The starting design is a 71-residue minibinder that lays two helices against a largely helical, hydrophobic surface of its target, an ArsR family transcriptional regulator from a Candidatus Lokiarchaeota archaeon.

Target: MSKEDTFDTEIEKLEEEIVDFLLNKSYFFAGQKTPFAIIKVYFLTRRDLTQEMIKKLTGLSRGTISQELKKLIDAKVIRKNKVSSTGEITYTLDSVEFAFIHAFYNAQKDLVDFDKELAELKADIEKNLNDINDLNGFDEINQIVNLFSLSMPFTLGLYKMLEEELRELKNKRS

Starting design: NEEAEREINILLWEALDLIQEAAVATFLGGLQAHISGKRDPLDVIEELYEEAAEELEEILEKIREIADEDN

Co-folded model of the target and the binder:
């Protein structure tokens, strides 16, 4: 069995950075039906919700609901409202247009930050190429980095299409 | 009016979700092409981008229609 069956340590570190990027960049995985997205949709239809109402509508645990409500408040999608007649805190959609604009620019910023980090990683690979190009796992990791680089301009282009529509909507409304 | 603004907002969120899904799909499509060796990854990425761009434009056209009717 050759050493080629396992990655060398330096390549494993690069793999860990890529895996961490993928797991921590909410932008790449935000298209799944997450508790965050599901709760957000109910605020569009209901406007005002308590944790008990959210639990009945979604089936999520109270711990999950509490965590996602905190994220929605931090993102300024909802705010705490007055206490209901039963003593429960009511959460209210803060501003539909503001919430979308905030979410859009956060997603765009995450993508731009990822593109910058990707460019830095490619530069580090090129700087050290002679030292690392024959290590086990290099070809696999380098190709993943290259595939991200190839796809990035297209994704940025889609964001640009939506951004231009937002500008047109704002101009028609002013 | 409130109904038109609500419809536009729903479509805007759908557009954002589509873009994020397309980002994942184009990367995974490129990776699958690379692993299989049967197709050039760039060709697959471009095809998936073109599909996503067409779907996005359809959503944007609906937004424009609602916005024009409201005005």
């Amino acid at each position: 069995m050759s050493k080629e069956d396992t990655f060398d340590t330096e390549i494993e570190k690069l793999e860990e950075e890529i895996v961490d990027f993928l797991l921590n960049k909410s932008y790449f995985f935000a298209g799944q039906k997450t508790p965050f997205a599901i709760i957000k949709v109910y605020f569009l239809t209901r406007r005002d919700l308590t944790q008990e109402m959210i639990k009945k509508l979604t089936g999520l645990s109270r711990g999950t609901i509490s965590q996602e409500l905190k994220k929605l408040i931090d993102a300024k999608v909802i705010r705490k409202n007055k206490v209901s007649s039963t003593g429960e805190i009511t959460y209210t959609l803060d501003s539909v247009e503001f919430a979308f604009i905030h979410a859009f620019y956060n997603a765009q910023k995450d993508l731009v930050d990822f593109d910058k980090e990707l460019a830095e990683l490619k530069a580090d690979i090129e700087k050290n190429l002679n030292d690392i190009n024959d290590l086990n796992g290099f070809d696999e990791i380098n190709q993943i980095v290259n595939l991200f680089s190839l796809s990035m301009p297209f994704t940025l282009g889609l964001y640009k299409m939506l951004e231009e529509e937002l500008r047109e909507l704002k101009n028609k409304r002013s | 009016n409130e109904e038109a603004e609500r419809e536009i907002n729903i479509l805007l969120w759908e557009a954002l979700d589509l873009i994020q899904e397309a980002a994942v799909a184009t990367f995974l499509g490129g990776l699958q092409a690379h692993i299989s060796g049967k197709r050039d990854p760039l060709d697959v990425i471009e095809e998936l981008y073109e599909e996503a761009a067409e779907e996005l434009e359809e959503i944007l056209e609906k937004i424009r229609e609602i916005a024009d009717e409201d005005n």

Every structure, gain, loss and tie described here is computed rather than measured. Each variant makes its swaps in the incumbent, the best binder so far.

## Variant 1

Q: Is binding impaired by L12Q/H34Y?

A: No, predicted binding is preserved. In helix 1, Q12 keeps leucine's contacts with target F100 and L166 but loses L169. Y34 still meets target Q143, without histidine's hydrogen bond. A tie leaves the incumbent in place.

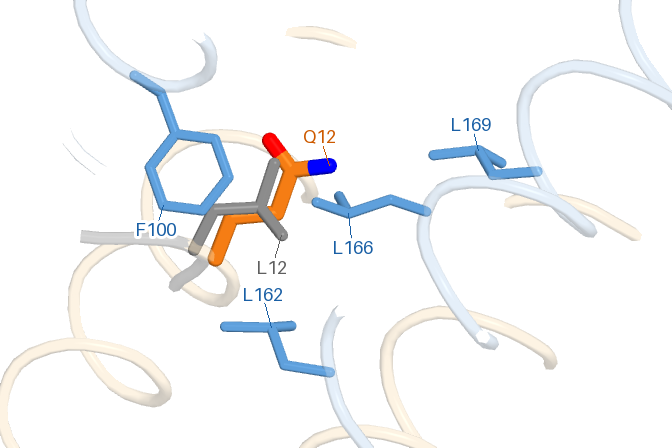
L12Q near target F100, L166 and L169, with the old side chain gray, the new one orange and target residues blue. In every panel, a dashed line is a polar contact in that particular model; the text goes by what most predictions agree on, which may be fewer bonds.

## Variant 2

Q: Would R6K/L16N be preferred over the incumbent?

A: No, the incumbent is predicted to bind better. Binder L16 nestles among target F100, A103, F104 and Y159, whereas polar asparagine reaches only F100. That probably costs hydrophobic burial, though R6K also removes a hydrogen bond to the target's L44 backbone.

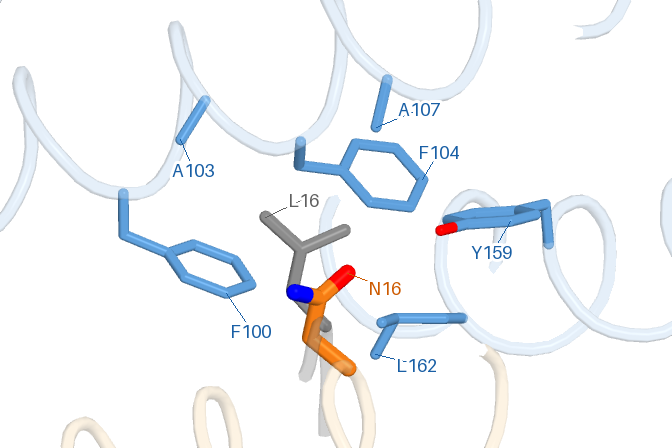
L16N near target F100, A103, F104 and Y159.

## Variant 3

Q: Does R6V/L16Q/L56F/L60I help or hurt?

A: It hurts predicted binding badly. Q16 loses target A103 and F104, and V6 cannot make arginine's hydrogen bond. In helix 2, F56 adds target L162 while I60 loses M161. Polarity at position 16 is again a suspect, but no swap is isolated.

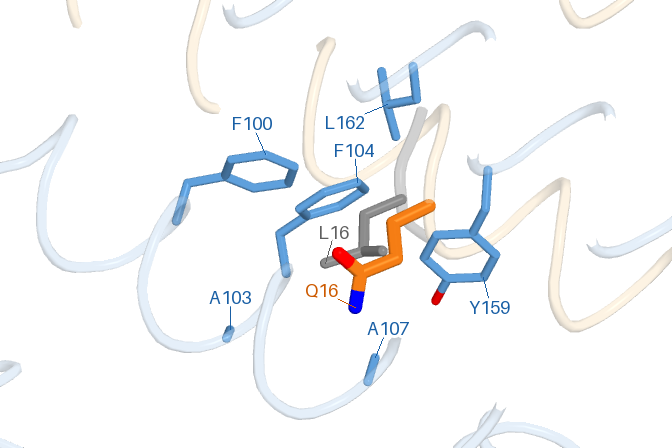
L16Q near target F100, A103, F104 and Y159.

## Variant 4

Q: Is binding impaired by R6Y/N9W/A15M/Y49W?

A: Yes, severely, in the prediction. Yet W9 extends from target V96 to E97, F100 and L166, Y6 keeps the backbone hydrogen bond, M15 still meets target L162, and W49 adds a hydrogen bond to the target's F154 backbone. These contacts do not explain the loss.

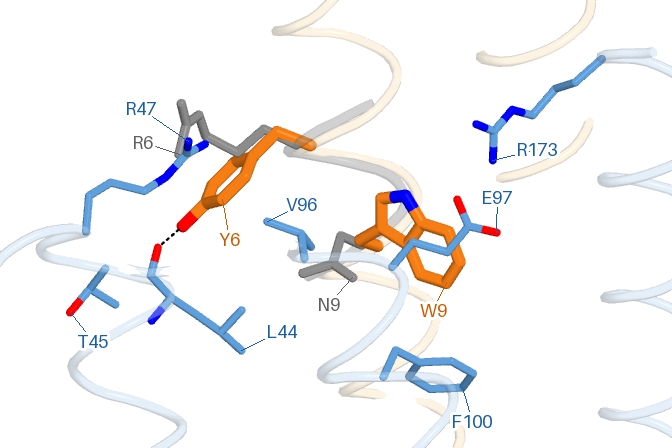
N9W and R6Y near target L44, R47, V96, E97 and F100.

## Variant 5

Q: Would Q20M/L42F be preferred for engaging the target?

A: No, the incumbent is expected to bind better. M20 keeps target Y27 and adds F28 and Y159, while F42, like leucine, rests against target F154. Methionine would seem to suit these aromatic neighbors, so the cause is unclear.

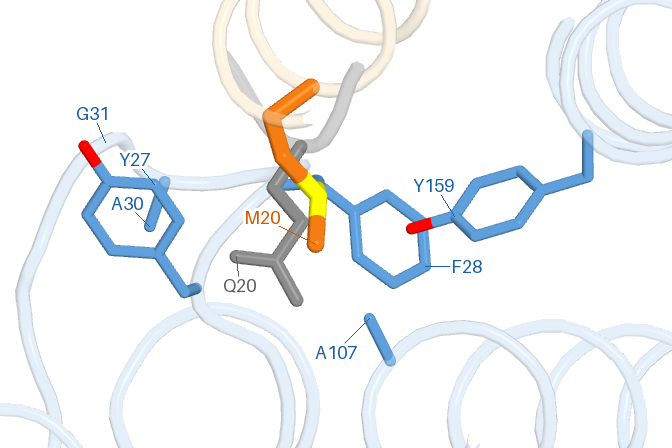
Q20M near target Y27, F28 and Y159.

## Variant 6

Q: Does E5D/L12Q/L31Y/H34Y help or hurt?

A: It helps predicted binding, and all four swaps enter the new incumbent. Early in helix 1, D5 forms a salt bridge with target R173, which E5 only grazed. Y31 keeps leucine's contact with target L147. L12Q/H34Y changes contacts as it did when it tied, so the gain probably involves E5D, L31Y or both.

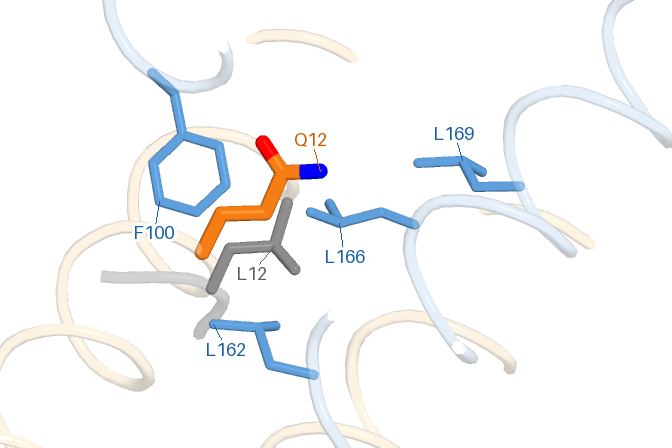
L12Q near target F100, L162, L166 and L169.

## Variant 7

Q: Is binding impaired by D5E/Q12L/W13Y/L60F?

A: Yes, modelled binding is impaired. E5 gives up the salt bridge to target R173, and L12 reaches nothing new. Y13 gains target L44 and a hydrogen bond to the A99 backbone, and F60 gains target L162. The lost bridge may outweigh these additions, though either aromatic swap could also be costly.

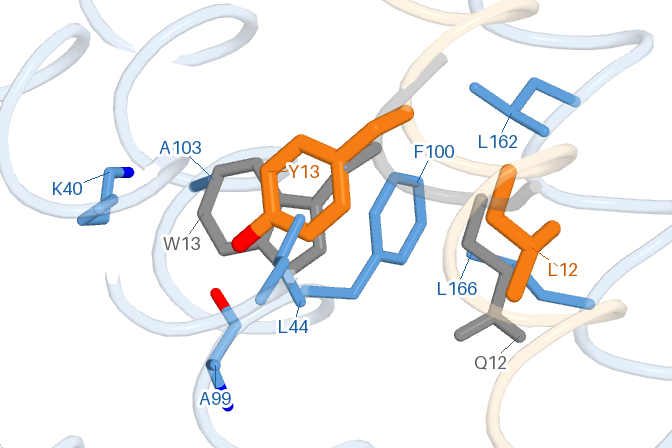
W13Y and Q12L near target L44, A99, F100, A103 and L166.

## Variant 8

Q: Would Q12L/Y34A/A52S/K62E be preferred over the incumbent?

A: No, neither is predicted to bind better. L12 regains target L169, and A34 still meets target Q143. In helix 2, position 52 only brushes target L158 either way, and position 62 has no lasting partner. Position 12 appears to accept leucine or glutamine.

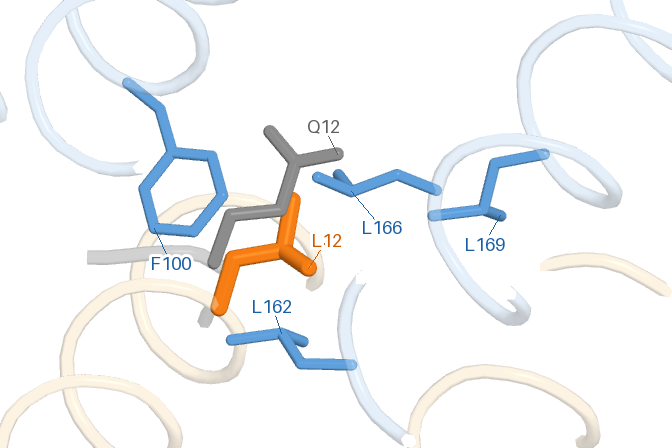
Q12L near target F100, L166 and L169.

## Variant 9

Q: Does V24I/Y34A help or hurt?

A: Neither, by the prediction. Binder position 24 shifts from target F29 to F28, and position 34 from target Q143 to L147. Trading one aromatic neighbor for another may be an even exchange, and the tyrosine ring looks dispensable.

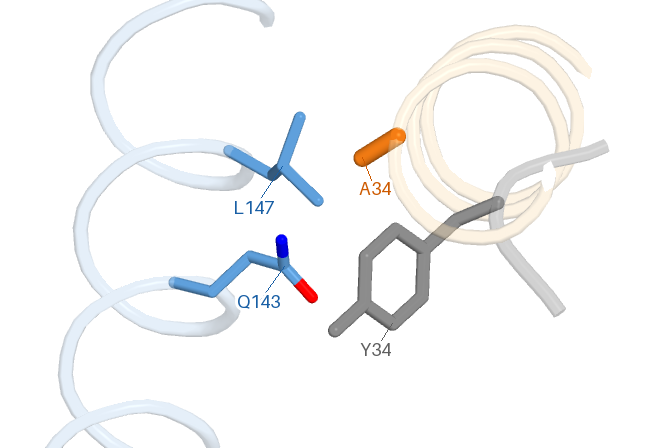
Y34A near target Q143 and L147.

## Variant 10

Q: Is binding impaired by I10L/I19F?

A: Yes, predicted binding falls sharply. Position 10 stays off the interface, which points to I19F, midway along helix 1. The ring keeps target L158, Y159 and L162 and adds F28 and T155. However, binder A15 loses target L162, and binder L16 loses target F104 and Y159. The extra bulk seems to pry its neighbors away.

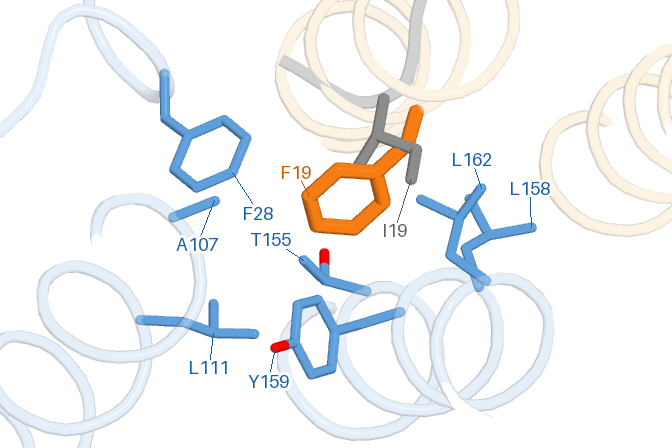
I19F near target F28, T155, L158, Y159 and L162.

## Variant 11

Q: Would E14Y/D17I/Y34N/L42K be preferred for engaging the target?

A: No, the incumbent has better computed binding. Positions 14 and 17 remain without stable contacts, and N34 only skims target Q143. K42 leaves target F154 for L150. Since position 34 tolerates even alanine, placing a charge by this hydrophobic patch is the likelier cause.

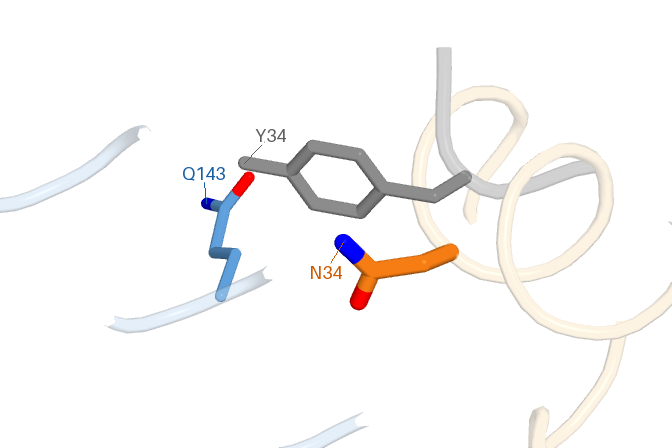
Y34N near target Q143.

## Variant 12

Q: Does A23G/Y34H help or hurt?

A: Neither, as predicted binding holds about level. Lacking alanine's methyl group, G23 makes only a glancing contact with target T155, while H34 restores the hydrogen bond to target Q143. The effects may be small, or may cancel.

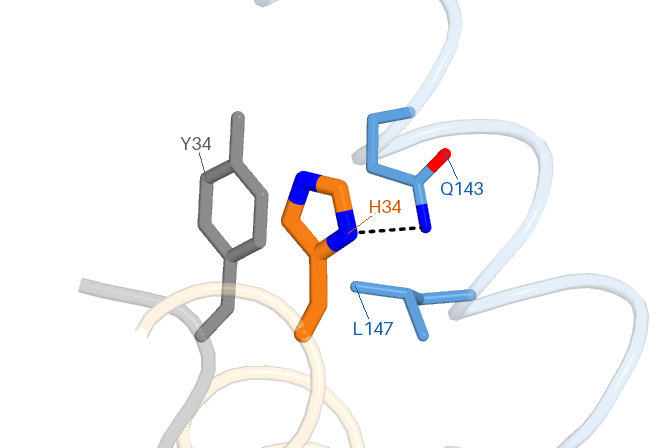
Y34H near target Q143 and L147.

## Variant 13

Q: Is binding impaired by Q20R/Y34F/E46I/Y49E?

A: Yes, it is predicted to weaken. R20 settles against target Y27 and A30, while F34 and I46 retain their predecessors' partners. E49 gains a hydrogen bond to target T155 but loses L158, and binder A23 and L42 lose target T155 and F154, respectively. Replacing a ring with a charge on this nonpolar stretch plausibly contributes.

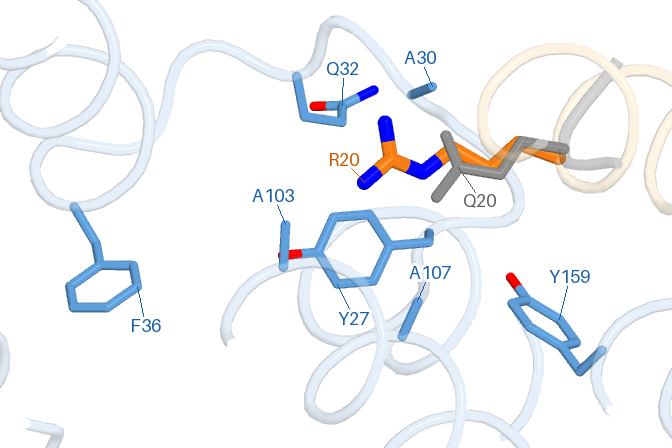
Q20R near target Y27, A30, A107 and Y159.

## Variant 14

Q: Would N9V/I19V/A67F/N71E be preferred over the incumbent?

A: No, the incumbent is modelled to bind better. The shorter V19 loses target L162, and binder L60 loses target M161. V9 still meets target V96, F67 spreads over target L169, K172 and R173, and E71 finds no stable partner. An underfilled pocket at position 19 is one possible reason.

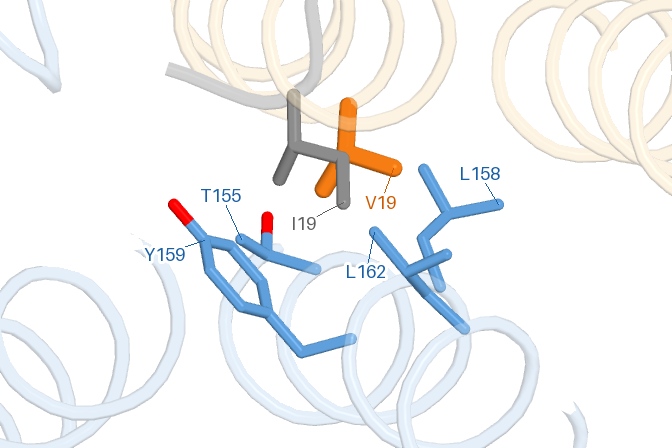
I19V near target L158, Y159 and L162.

## Variant 15

Q: Does T26I/I45M help or hurt?

A: It helps predicted binding, and both swaps are kept. In helix 1, threonine only grazed target S151 and T155, whereas I26 lies against target F154. In helix 2, flexible M45 keeps target S151 and F154 and adds L147 and L150. Together they probably bury this hydrophobic patch more fully.

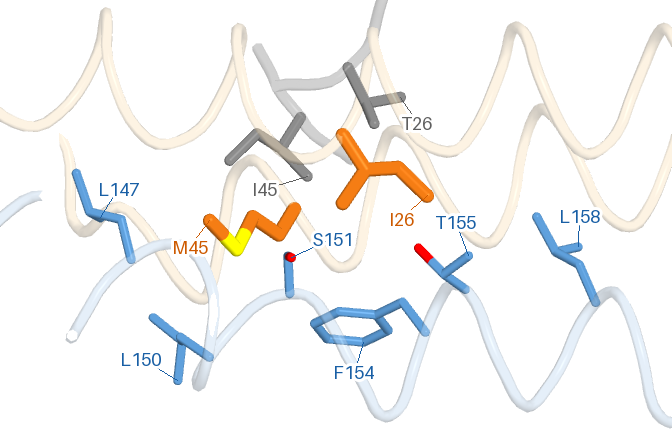
I45M and T26I near target L147, L150, S151 and F154.

## What the target wants

The best design overall is variant 15, which carries E5D/L12Q/T26I/L31Y/H34Y/I45M: NEEADREINILQWEALDLIQEAAVAIFLGGYQAYISGKRDPLDVMEELYEEAAEELEEILEKIREIADEDN

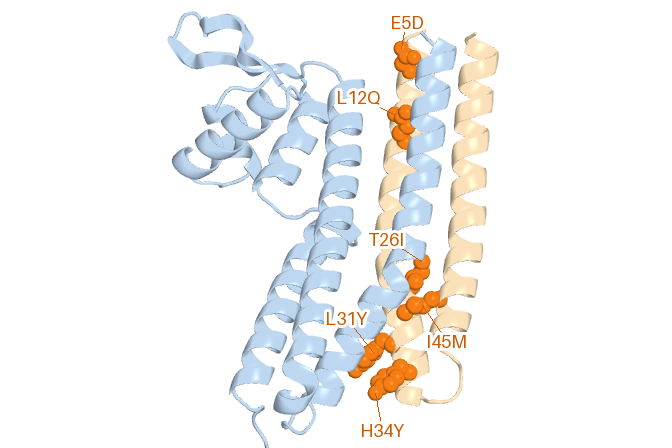
The final complex, with the target pale blue, the binder pale orange and side chains that differ from the start as orange spheres.

The predictions favor a closely fitted hydrophobic core: leucine at binder position 16 against target F100, F104 and Y159, and isoleucine at 19 against target L158, Y159 and L162. They also favor surrounding target F154 with binder I26, L42, M45 and Y49. At the edge, aspartate at 5 appears useful opposite target R173. Position 34 accepts varied side chains, and position 12 takes leucine or glutamine.

The predictions disfavor designs with polar residues at 16, a larger or smaller side chain at 19, charges at 42 or 49, or several enlarged side chains at 6, 9, 15 and 49 together. Because the swaps come in groups, each single-position lesson remains an inference.